The target is a type-4 uracil-DNA glycosylase from a Candidatus Bathyarchaeota archaeon.

Target sequence: MTEKLTKFKELNREIRGCRKCRLWLTRTHALPGEGNTSSKLILIAQAPGYTEDREGKMFIGPSGKKLDELFARVHIDREEIFMTNILRCMLPNYRRPRQDEINACTPYLDKEIELIHPKIIGTLGFVSARYIFKKYGIESELKFPYVCGKIFTVKDKKIIPLRHPAALLYNDSLQKEMIKNYGKLRKLLDSV

Starting nanobody, numbered sequentially along the chain: QVQLVETGGGLVQAGGSLRLSCAASGRSISNYVMAWFRQAPGTEREFVALISVGGETLYADSVKGRFVISRDNDKNMAYLQMNSLKSEDTAIYYCGALRLVKTDEYTESSVYNYWGQGTQVTVSS

Predicted complex (target, then binder):
């Protein structure tokens, strides 16, 4: 067993028992990131939904099914990438996350990024994009649908903000735009 | 609204056990954090235990290992099993319910939305 895999087991144990913010009071499960820990790509979304919280698995609810449809159209396999969230605990009543909850939980994300050392970071939705732009010092105005699909180069990393797959639950007309922008993930993966 | 009624208090010898019940009515407690607090004469109401919406528990250090909080959402009940009782456990015990967890001060009595009238527990030596 490699040192990286041992560190991931330790990190995931800490995540599953975490009580550093109030969200443990209303969650069923705290959810670590999932996927290929040697991946060149990390996708970062906001938080587990109701289905993910109940079942203890990432990206299996309605938004996760839309994500799978996008992946199929752009030829990405879940097994080749790592997927995680800003928050590892469900937000009750679908409320927006609070900054102190983000501050308490993002050290886990930073550790996942450090251990994987990805070349490509994709953000799914506004909350993850805002954190990653701040983390990497990207000074572009984060005007959310406008920035989706743009590729930012910071040192040895490519950062691409994307619409969250939940947008397709509201508005099917976004499908063509989103396939185009998610296709840029495939192109980036092929070029590294 | 939620009405809470505690039962099960009484007189018990040190080292004994007692089980408190909290019956809720008006609304389901399934989305509430349920807690027990206690108050001895001349003191503030102090935190004893809570049980989260998902069933995780937290205990005050003074009762950890001796008290067990539980809930039965189907019966709209919360419980406090008190074992190895000591004279310092003598107090009025209150059941509280918290609906919207907005702060990290969830062991402070002031953040709870609903309270019962309390039940007396007296531990004799």
């Amino acid at each position: 067993m490699t040192e990286k895999l041992t560190k991931f087991k330790e990190l995931n144990r800490e995540i599953r028992g975490c009580r550093k913010c109030r969200l443990w009071l209303t969650r069923t499960h705290a959810l670590p990131g999932e996927g290929n820990t040697s991946s060149k790509l990390i996708l970062i979304a906001q938080a587990p939904g109701y289905t993910e919280d109940r079942e203890g698995k990432m990206f299996i609810g309605p938004s996760g099914k839309k994500l799978d449809e996008l992946f199929a159209r752009v030829h990405i396999d879940r097994e080749e990438i790592f997927m995680t969230n800003i928050l590892r605990c469900m937000l009750p009543n679908y409320r927006r996350p609070r900054q102190d909850e983000i501050n308490a939980c993002t050290p886990y994300l930073d550790k996942e990024i450090e251990l994987i050392h990805p070349k490509i970071i994709g953000t799914l939705g506004f909350v993850s994009a805002r954190y990653i732009f701040k983390k990497y010092g990207i000074e572009s105005e984060l005007k959310f649908p406008y920035v989706c699909g743009k590729i930012f180069t910071v040192k040895d990393k490519k950062i691409i903000p994307l619409r969250h797959p939940a947008a397709l639950l509201y508005n099917d007309s976004l499908q063509k735009e989103m396939i185009k922008n998610y296709g840029k993930l495939r192109k980036l993966l092929d070029s590294v | 609204q939620v009405q809470l009624v505690e039962t099960g208090g009484g007189l018990v010898q040190a080292g004994g056990s007692l089980r408190l019940s909290c019956a809720a009515s008006g609304r389901s407690i399934s989305n509430y954090v349920m807690a027990w607090f206690r108050q001895a004469p001349g003191t503030e109401r102090e935190f004893v235990a809570l049980i989260s919406v998902g069933g995780e528990t937290l205990y005050a250090d003074s009762v950890k290992g001796r008290f067990v909080i539980s809930r039965d959402n189907d019966k709209n009940m919360a419980y406090l099993q008190m074992n190895s009782l000591k004279s310092e456990d003598t107090a009025i015990y209150y059941c509280g319910a918290l609906r919207l967890v907005k702060t990290d001060e969830y062991t402070e009595s002031s953040v709870y939305n609903y309270w019962g009238q309390g039940t007396q527990v007296t531990v004799s030596s």

All structures and all changes in binding described here come from computation, not from experiment.

The first mutant carries S52L in CDR2, where the small serine lies against the target's Trp24 and Leu25. The mutation is predicted to weaken binding greatly, and the starting design stays. The mutant cannot be placed on the target with confidence, so its contacts are unknown. A hydrophobic side chain might seem a good match for these neighbors, but leucine is much bulkier than serine and probably does not fit.

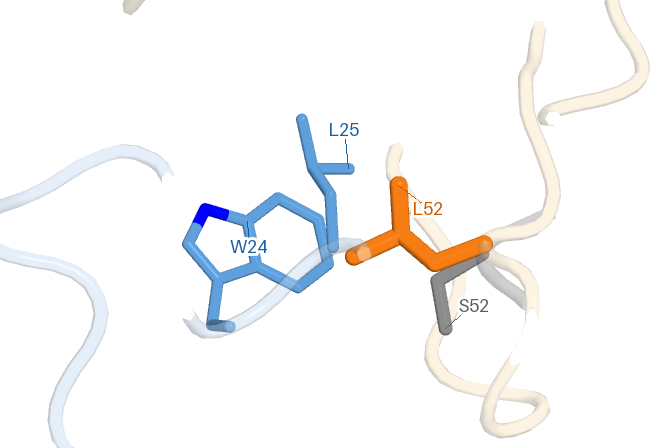
S52L laid onto the earlier design's pose beside the target's Trp24 and Leu25, with the old side chain in gray, the new one in orange and target residues in blue. Each close-up shows one of several predicted models, with close polar atoms joined by dashes; the description keeps to bonds found in a majority of the models.

Y106N replaces a CDR3 tyrosine that hydrogen-bonds to the target's Trp24 and rests against both Trp24 and Leu25. Binding is predicted to weaken sharply, and the mutation is dropped. No reliable binding mode emerges. Asparagine can form hydrogen bonds, but it likely has neither the reach nor the broad ring needed to cover these two hydrophobic residues.

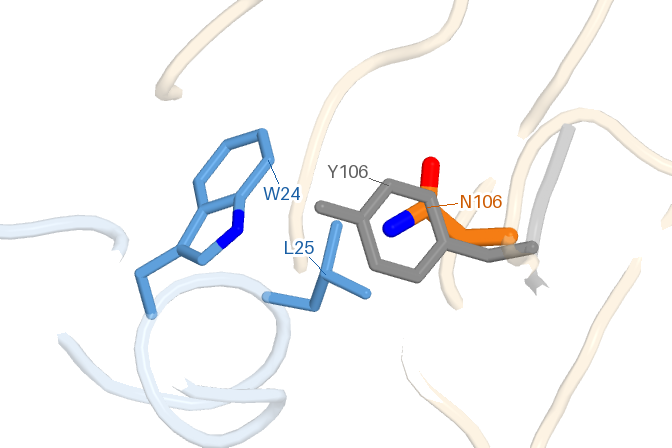
Y106N with the target's Trp24 and Leu25.

Next is V53R in CDR2. The valine touches the target's Thr26, and its backbone forms a hydrogen bond with the backbone of the target's Leu25. Predicted binding is essentially unchanged, so valine stays. Arginine keeps both interactions. A bond between backbones does not require a particular side chain, which may be why so different a residue is tolerated.

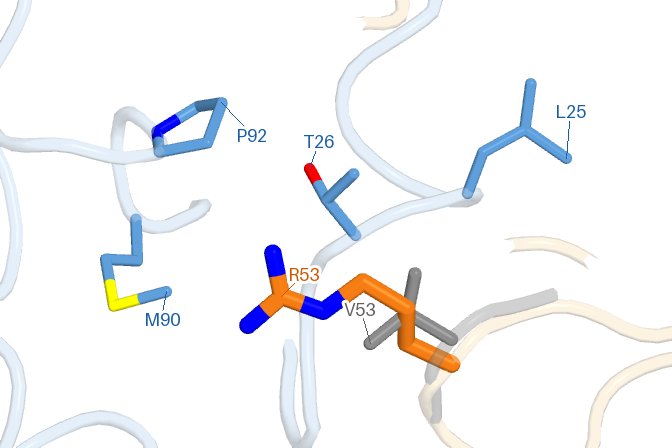
V53R with the target's Leu25, Thr26, Met90 and Pro92.

The double mutant S52F/Y106H changes the serine and the tyrosine that both contact the target's Trp24 and Leu25, removing the hydroxyl group of each. The pair is predicted to weaken binding severely and is discarded. The modelled complex is too uncertain to show contacts, and neither mutation can be singled out. Phenylalanine may crowd position 52, histidine may be too small and polar to stand in for tyrosine, or both may be true.

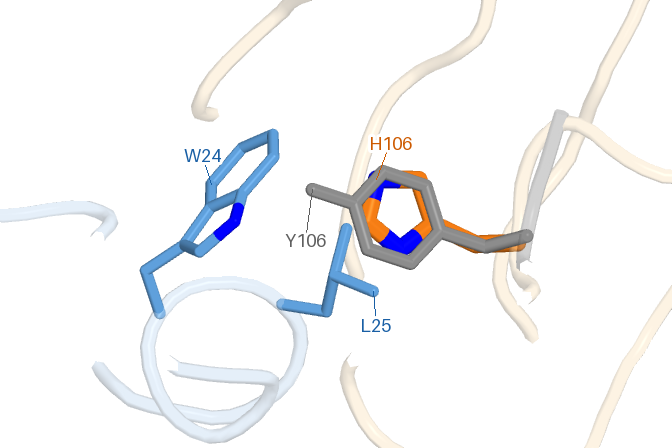
Y106H from the double mutant, laid onto the earlier design's pose, with the target's Trp24 and Leu25.

D104L alters a CDR3 aspartate that forms a salt bridge with the target's Arg22 and a hydrogen bond to that residue's backbone, while also sitting near the like charge of the target's Asp100. The prediction is for about the same binding, and the mutation is not kept. Leucine gives up the polar bonds and settles against the target's Cys21 and Arg22. The new packing and the relief from repulsion may roughly repay what is lost.

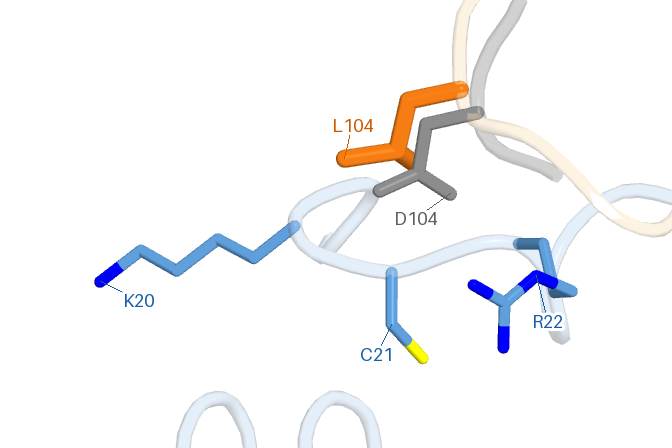
D104L with the target's Lys20, Cys21 and Arg22.

In CDR2, E56N replaces a glutamate that forms salt bridges with the target's Arg19 and Arg27 and leans on its Trp24. This is predicted to weaken binding markedly, so glutamate remains. The mutant has no trustworthy placement on the target. Asparagine is shorter and neutral, and the likely cost is the loss of a negative charge that can reach both arginines.

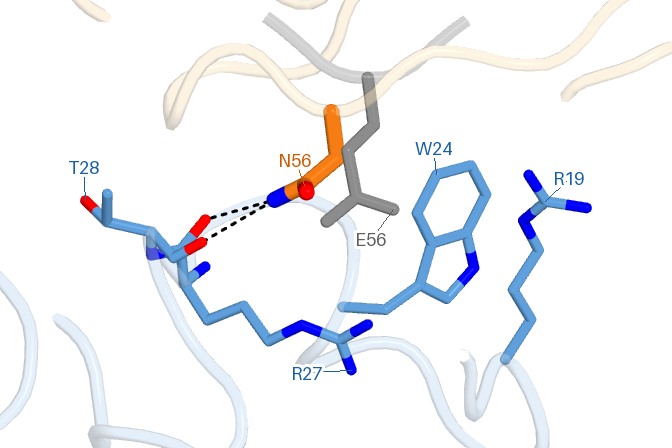
E56N with the target's Arg19, Trp24, Arg27 and Thr28.

T57L changes the neighboring threonine, whose backbone hydrogen-bonds to the target's Arg19. Binding is predicted to hold steady, and the mutation is left behind. Leucine preserves the backbone bond and adds nothing new. As at position 53, the main chain seems to matter more than the side chain.

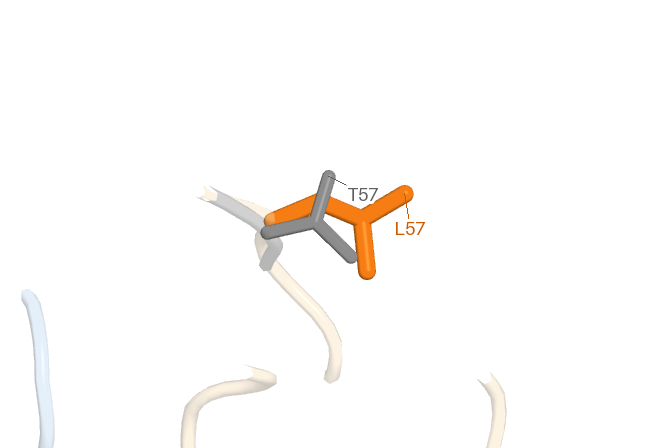
T57L, with no target residue close enough to be drawn.

L58Q puts a polar side chain in place of a CDR2 leucine that lies against the target's Trp24. No clear change in binding is predicted, and the starting design remains the best design so far. Glutamine only grazes the target's Arg19 and Trp24. Elsewhere, the binder's Asp104 loses its hydrogen bond to the backbone of the target's Arg22, and Tyr106 loses its bond to Trp24. The contacts do not explain why these losses cost so little.

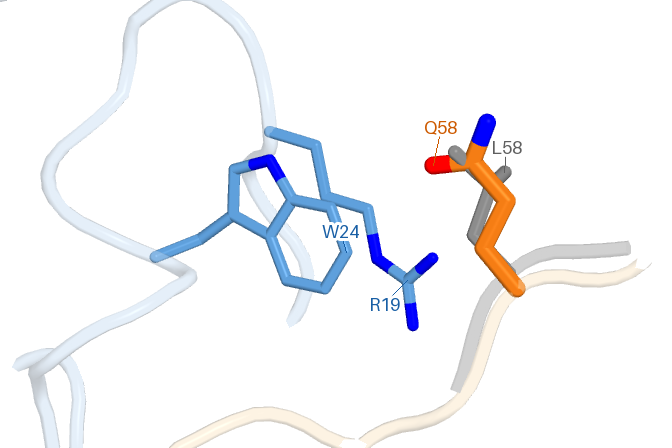
L58Q with the target's Arg19 and Trp24.

D104N swaps the aspartate for its neutral amide, at the position that pairs with the target's Arg22 but also lies near its Asp100. The mutation is predicted to strengthen binding, and this mutant becomes the best design so far. Asparagine lies along Arg22 and hydrogen-bonds to both its side chain and its backbone. The likely advantage is that it removes the repulsion from Asp100, as leucine did, while keeping polar bonds that leucine could not make. A salt bridge can be worth giving up when a like charge sits next to it.

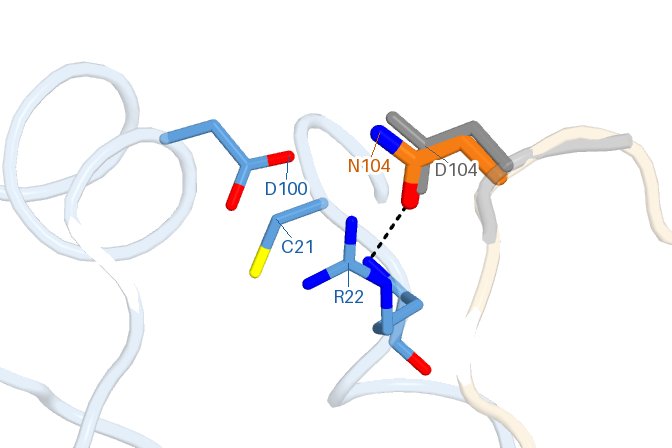
D104N with the target's Cys21, Arg22 and Asp100.

On the design that now carries Asn104, V101I slightly enlarges a CDR3 valine that contacts the target's Arg22 and Leu25. Predicted binding stays about level, and valine is retained. Isoleucine touches the same residues, so there appears to be room for the extra carbon but little to gain from it.

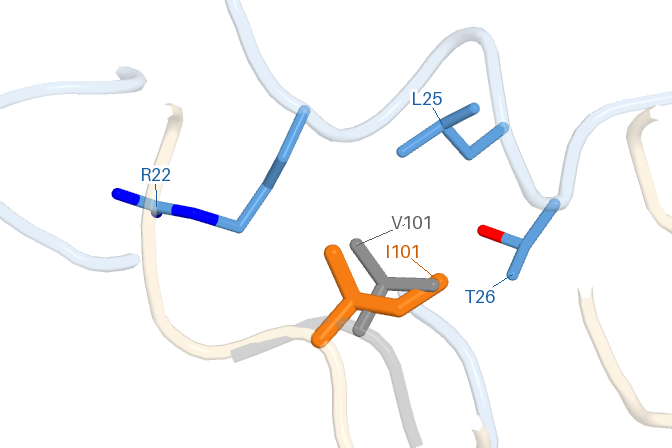
V101I with the target's Arg22, Leu25 and Thr26.

N104F places an aromatic ring where asparagine rests on the target's Arg22 and hydrogen-bonds to its side chain and backbone. It is predicted to weaken binding, so Asn104 stays. Phenylalanine touches the target's Cys21 but no longer engages Arg22. Being neutral is evidently not enough here, and packing on its own seems a poor substitute for the amide's hydrogen bonds.

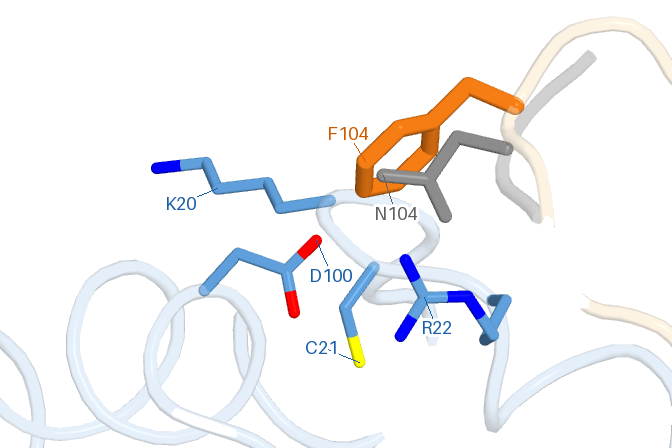
N104F with the target's Lys20, Cys21, Arg22 and Asp100.

L58I exchanges the leucine beside the target's Trp24 for its isomer. A large weakening of binding is predicted, and the mutation is rejected. Isoleucine still touches Trp24, but the binder's Leu50 loses contact with that tryptophan and Tyr106 loses its hydrogen bond to it. That bond also disappeared with glutamine at no clear cost, so it cannot be the whole explanation. Shape may matter more than hydrophobicity: unlike leucine and glutamine, isoleucine branches right next to the backbone, which could disturb how its neighbors fit around the tryptophan.

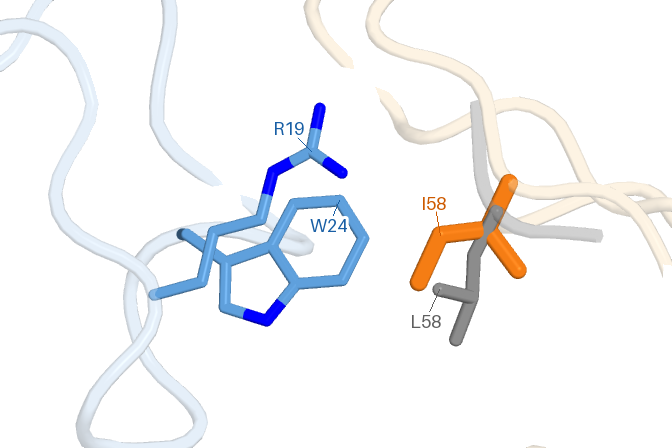
L58I with the target's Arg19 and Trp24.

Y106R puts a long, positively charged side chain in place of the tyrosine that covers the target's Trp24 and Leu25 and hydrogen-bonds to Trp24. It is predicted to weaken binding drastically, and tyrosine is kept. The way this mutant would sit on the target is unresolved. Arginine has the length that asparagine lacked, so the missing aromatic ring is a plausible common cause. Its charge may also be unwelcome on an arginine-rich part of the target.

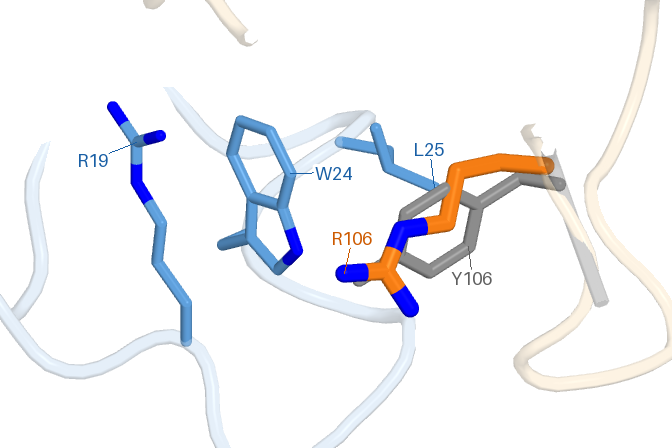
Y106R with the target's Arg19, Trp24 and Leu25.

G54H/L58I combines two CDR2 mutations. The glycine only brushes the target's Leu25 and Arg27, while the leucine lies against its Trp24. Together they are predicted to weaken binding greatly, and neither is carried forward. No dependable complex is obtained. L58I alone was already enough for a large predicted loss, so this mutant shows only that histidine at position 54 does not rescue it.

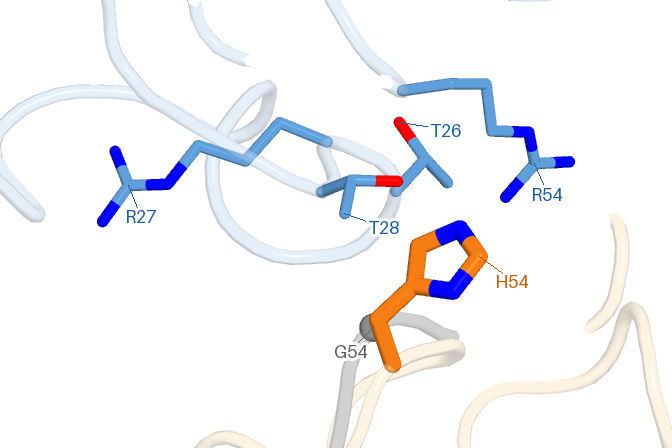
G54H from the double mutant, with the target's Thr26, Arg27, Thr28 and Arg54.

N113E introduces a negative charge late in CDR3, at an asparagine with no lasting contact with the target. Binding is predicted to strengthen, and the mutation joins D104N in the best design so far. Glutamate makes no consistent contact either, so the contacts do not account for the gain. Long-range attraction to the target's arginines or an effect on the shape of the loop are possible reasons.

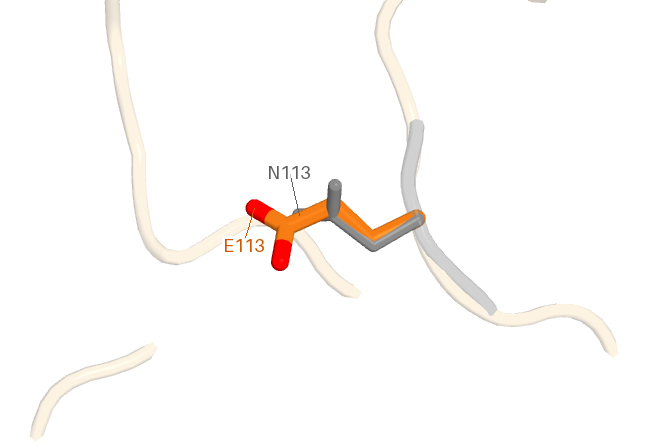
N113E, with no target residue close enough to be drawn.

N104G strips away the side chain that, in this design, touches the target's Cys21 and Arg22 and hydrogen-bonds to the side chain and backbone of Arg22. The mutation is predicted to weaken binding steeply and is set aside. Glycine has no stable contact with the target. The binder's Lys102 also loses its backbone hydrogen bond to Arg22, and Leu58 comes away from the target's Trp24. Asparagine may therefore help position the loop, which glycine would leave more flexible.

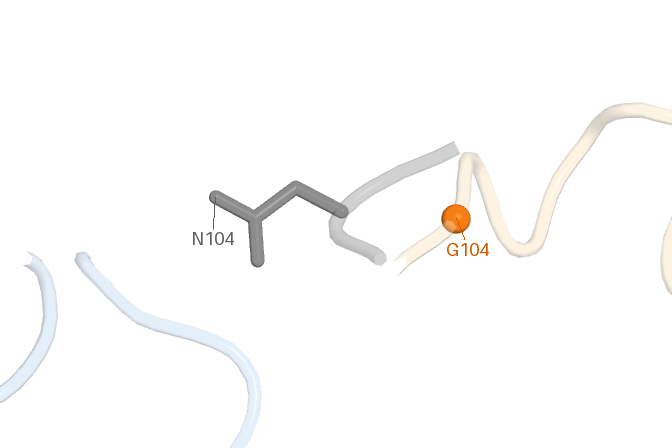
N104G, with the old binder laid onto the new pose and no target residue close enough to be drawn.

R99L/L100N changes adjacent CDR3 residues. The arginine only skims the target's Asn93, and the leucine has no regular contact with the target. The pair is predicted to strengthen binding, and both mutations enter the best design so far. Neither new residue makes a persistent contact, so the interface offers no direct explanation, and the credit cannot be divided. Removing a positive charge may suit this arginine-rich site, or the pair may favor a better loop conformation.

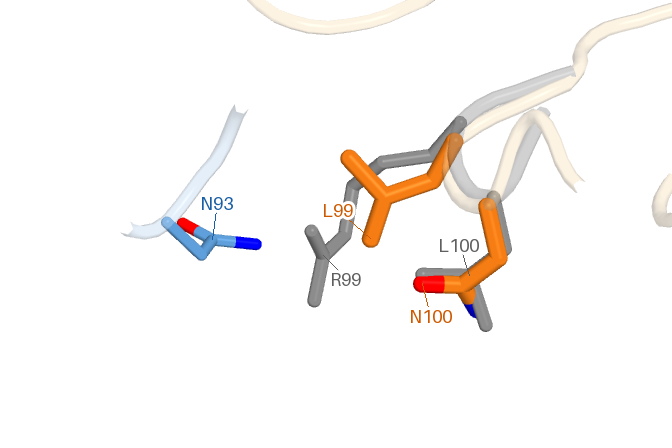
R99L/L100N with the target's Asn93.

T103P/Y106R also alters CDR3, replacing a threonine in faint contact with the target's Arg22 and the tyrosine that hydrogen-bonds to its Trp24 and covers Trp24 and Leu25. Binding is predicted to weaken greatly, and both mutations are dropped. Proline rests against Arg22, while the new arginine keeps contact with Leu25 but not Trp24. The binder's Lys102 loses its backbone bond to Arg22, and Asn104 loses both its contact with the target's Cys21 and its bond to the Arg22 backbone. Y106R alone gave a large predicted loss on an earlier design and may suffice here, so the effect of proline is unknown.

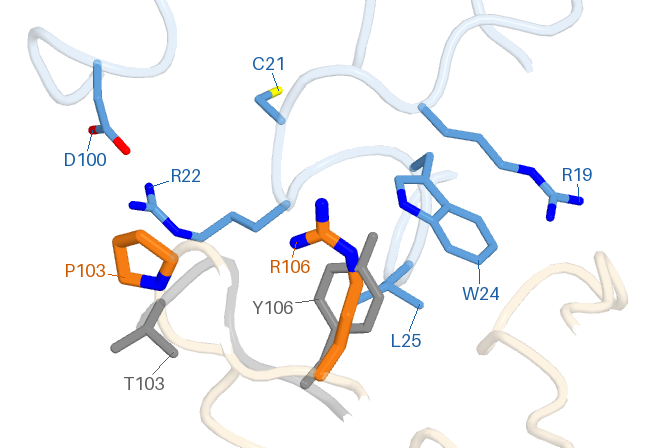
T103P/Y106R with the target's Arg19, Cys21, Arg22, Trp24, Leu25 and Asp100.

The best design overall carries R99L/L100N/D104N/N113E. It is predicted to bind far more strongly than the starting nanobody, and its interface is modelled with confidence.

Final sequence: QVQLVETGGGLVQAGGSLRLSCAASGRSISNYVMAWFRQAPGTEREFVALISVGGETLYADSVKGRFVISRDNDKNMAYLQMNSLKSEDTAIYYCGALLNVKTNEYTESSVYEYWGQGTQVTVSS

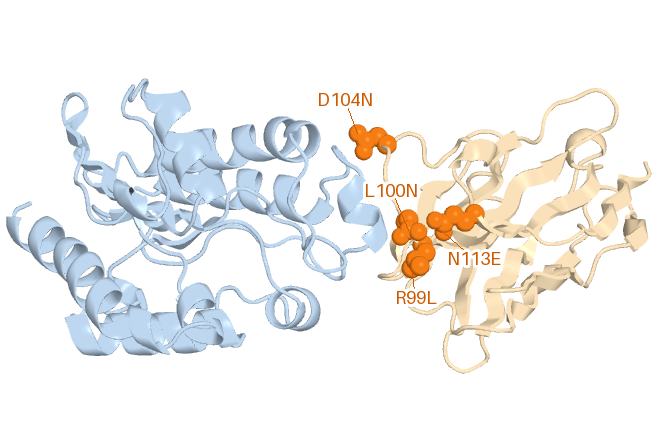
The whole final complex, with the target in pale blue, the binder in pale orange and the side chains that differ from the start as orange spheres.

The predictions favor a binder that fits closely around the target's helical Trp24 and Leu25. The binder's Val33, Leu50, Ser52, Leu58 and Tyr106 form this surface. Position 52 appears to need a small side chain, and position 106 is best served by tyrosine, with its ring and hydrogen bond. Position 58 accepts leucine or glutamine but not isoleucine.

The surrounding arginines of the target call for different partners. Its Arg19 and Arg27 favor a long acidic side chain, glutamate, at binder position 56. Its Arg22, with Asp100 nearby, favors the neutral, hydrogen-bonding asparagine at position 104, supported by the backbone of Lys102 and by valine or isoleucine at position 101. Binder positions 53 and 57 form their hydrogen bonds through the backbone and tolerated the substitutions tried.

The changes to avoid are added bulk at position 52, loss of the tyrosine at 106 or the glutamate at 56, isoleucine at 58, and glycine or phenylalanine at 104. Outside the direct contacts, the predictions favor Glu113 and the pair Leu99 and Asn100 in CDR3. Both changes make the binder's net charge more negative, although that remains only a possible reason for their benefit.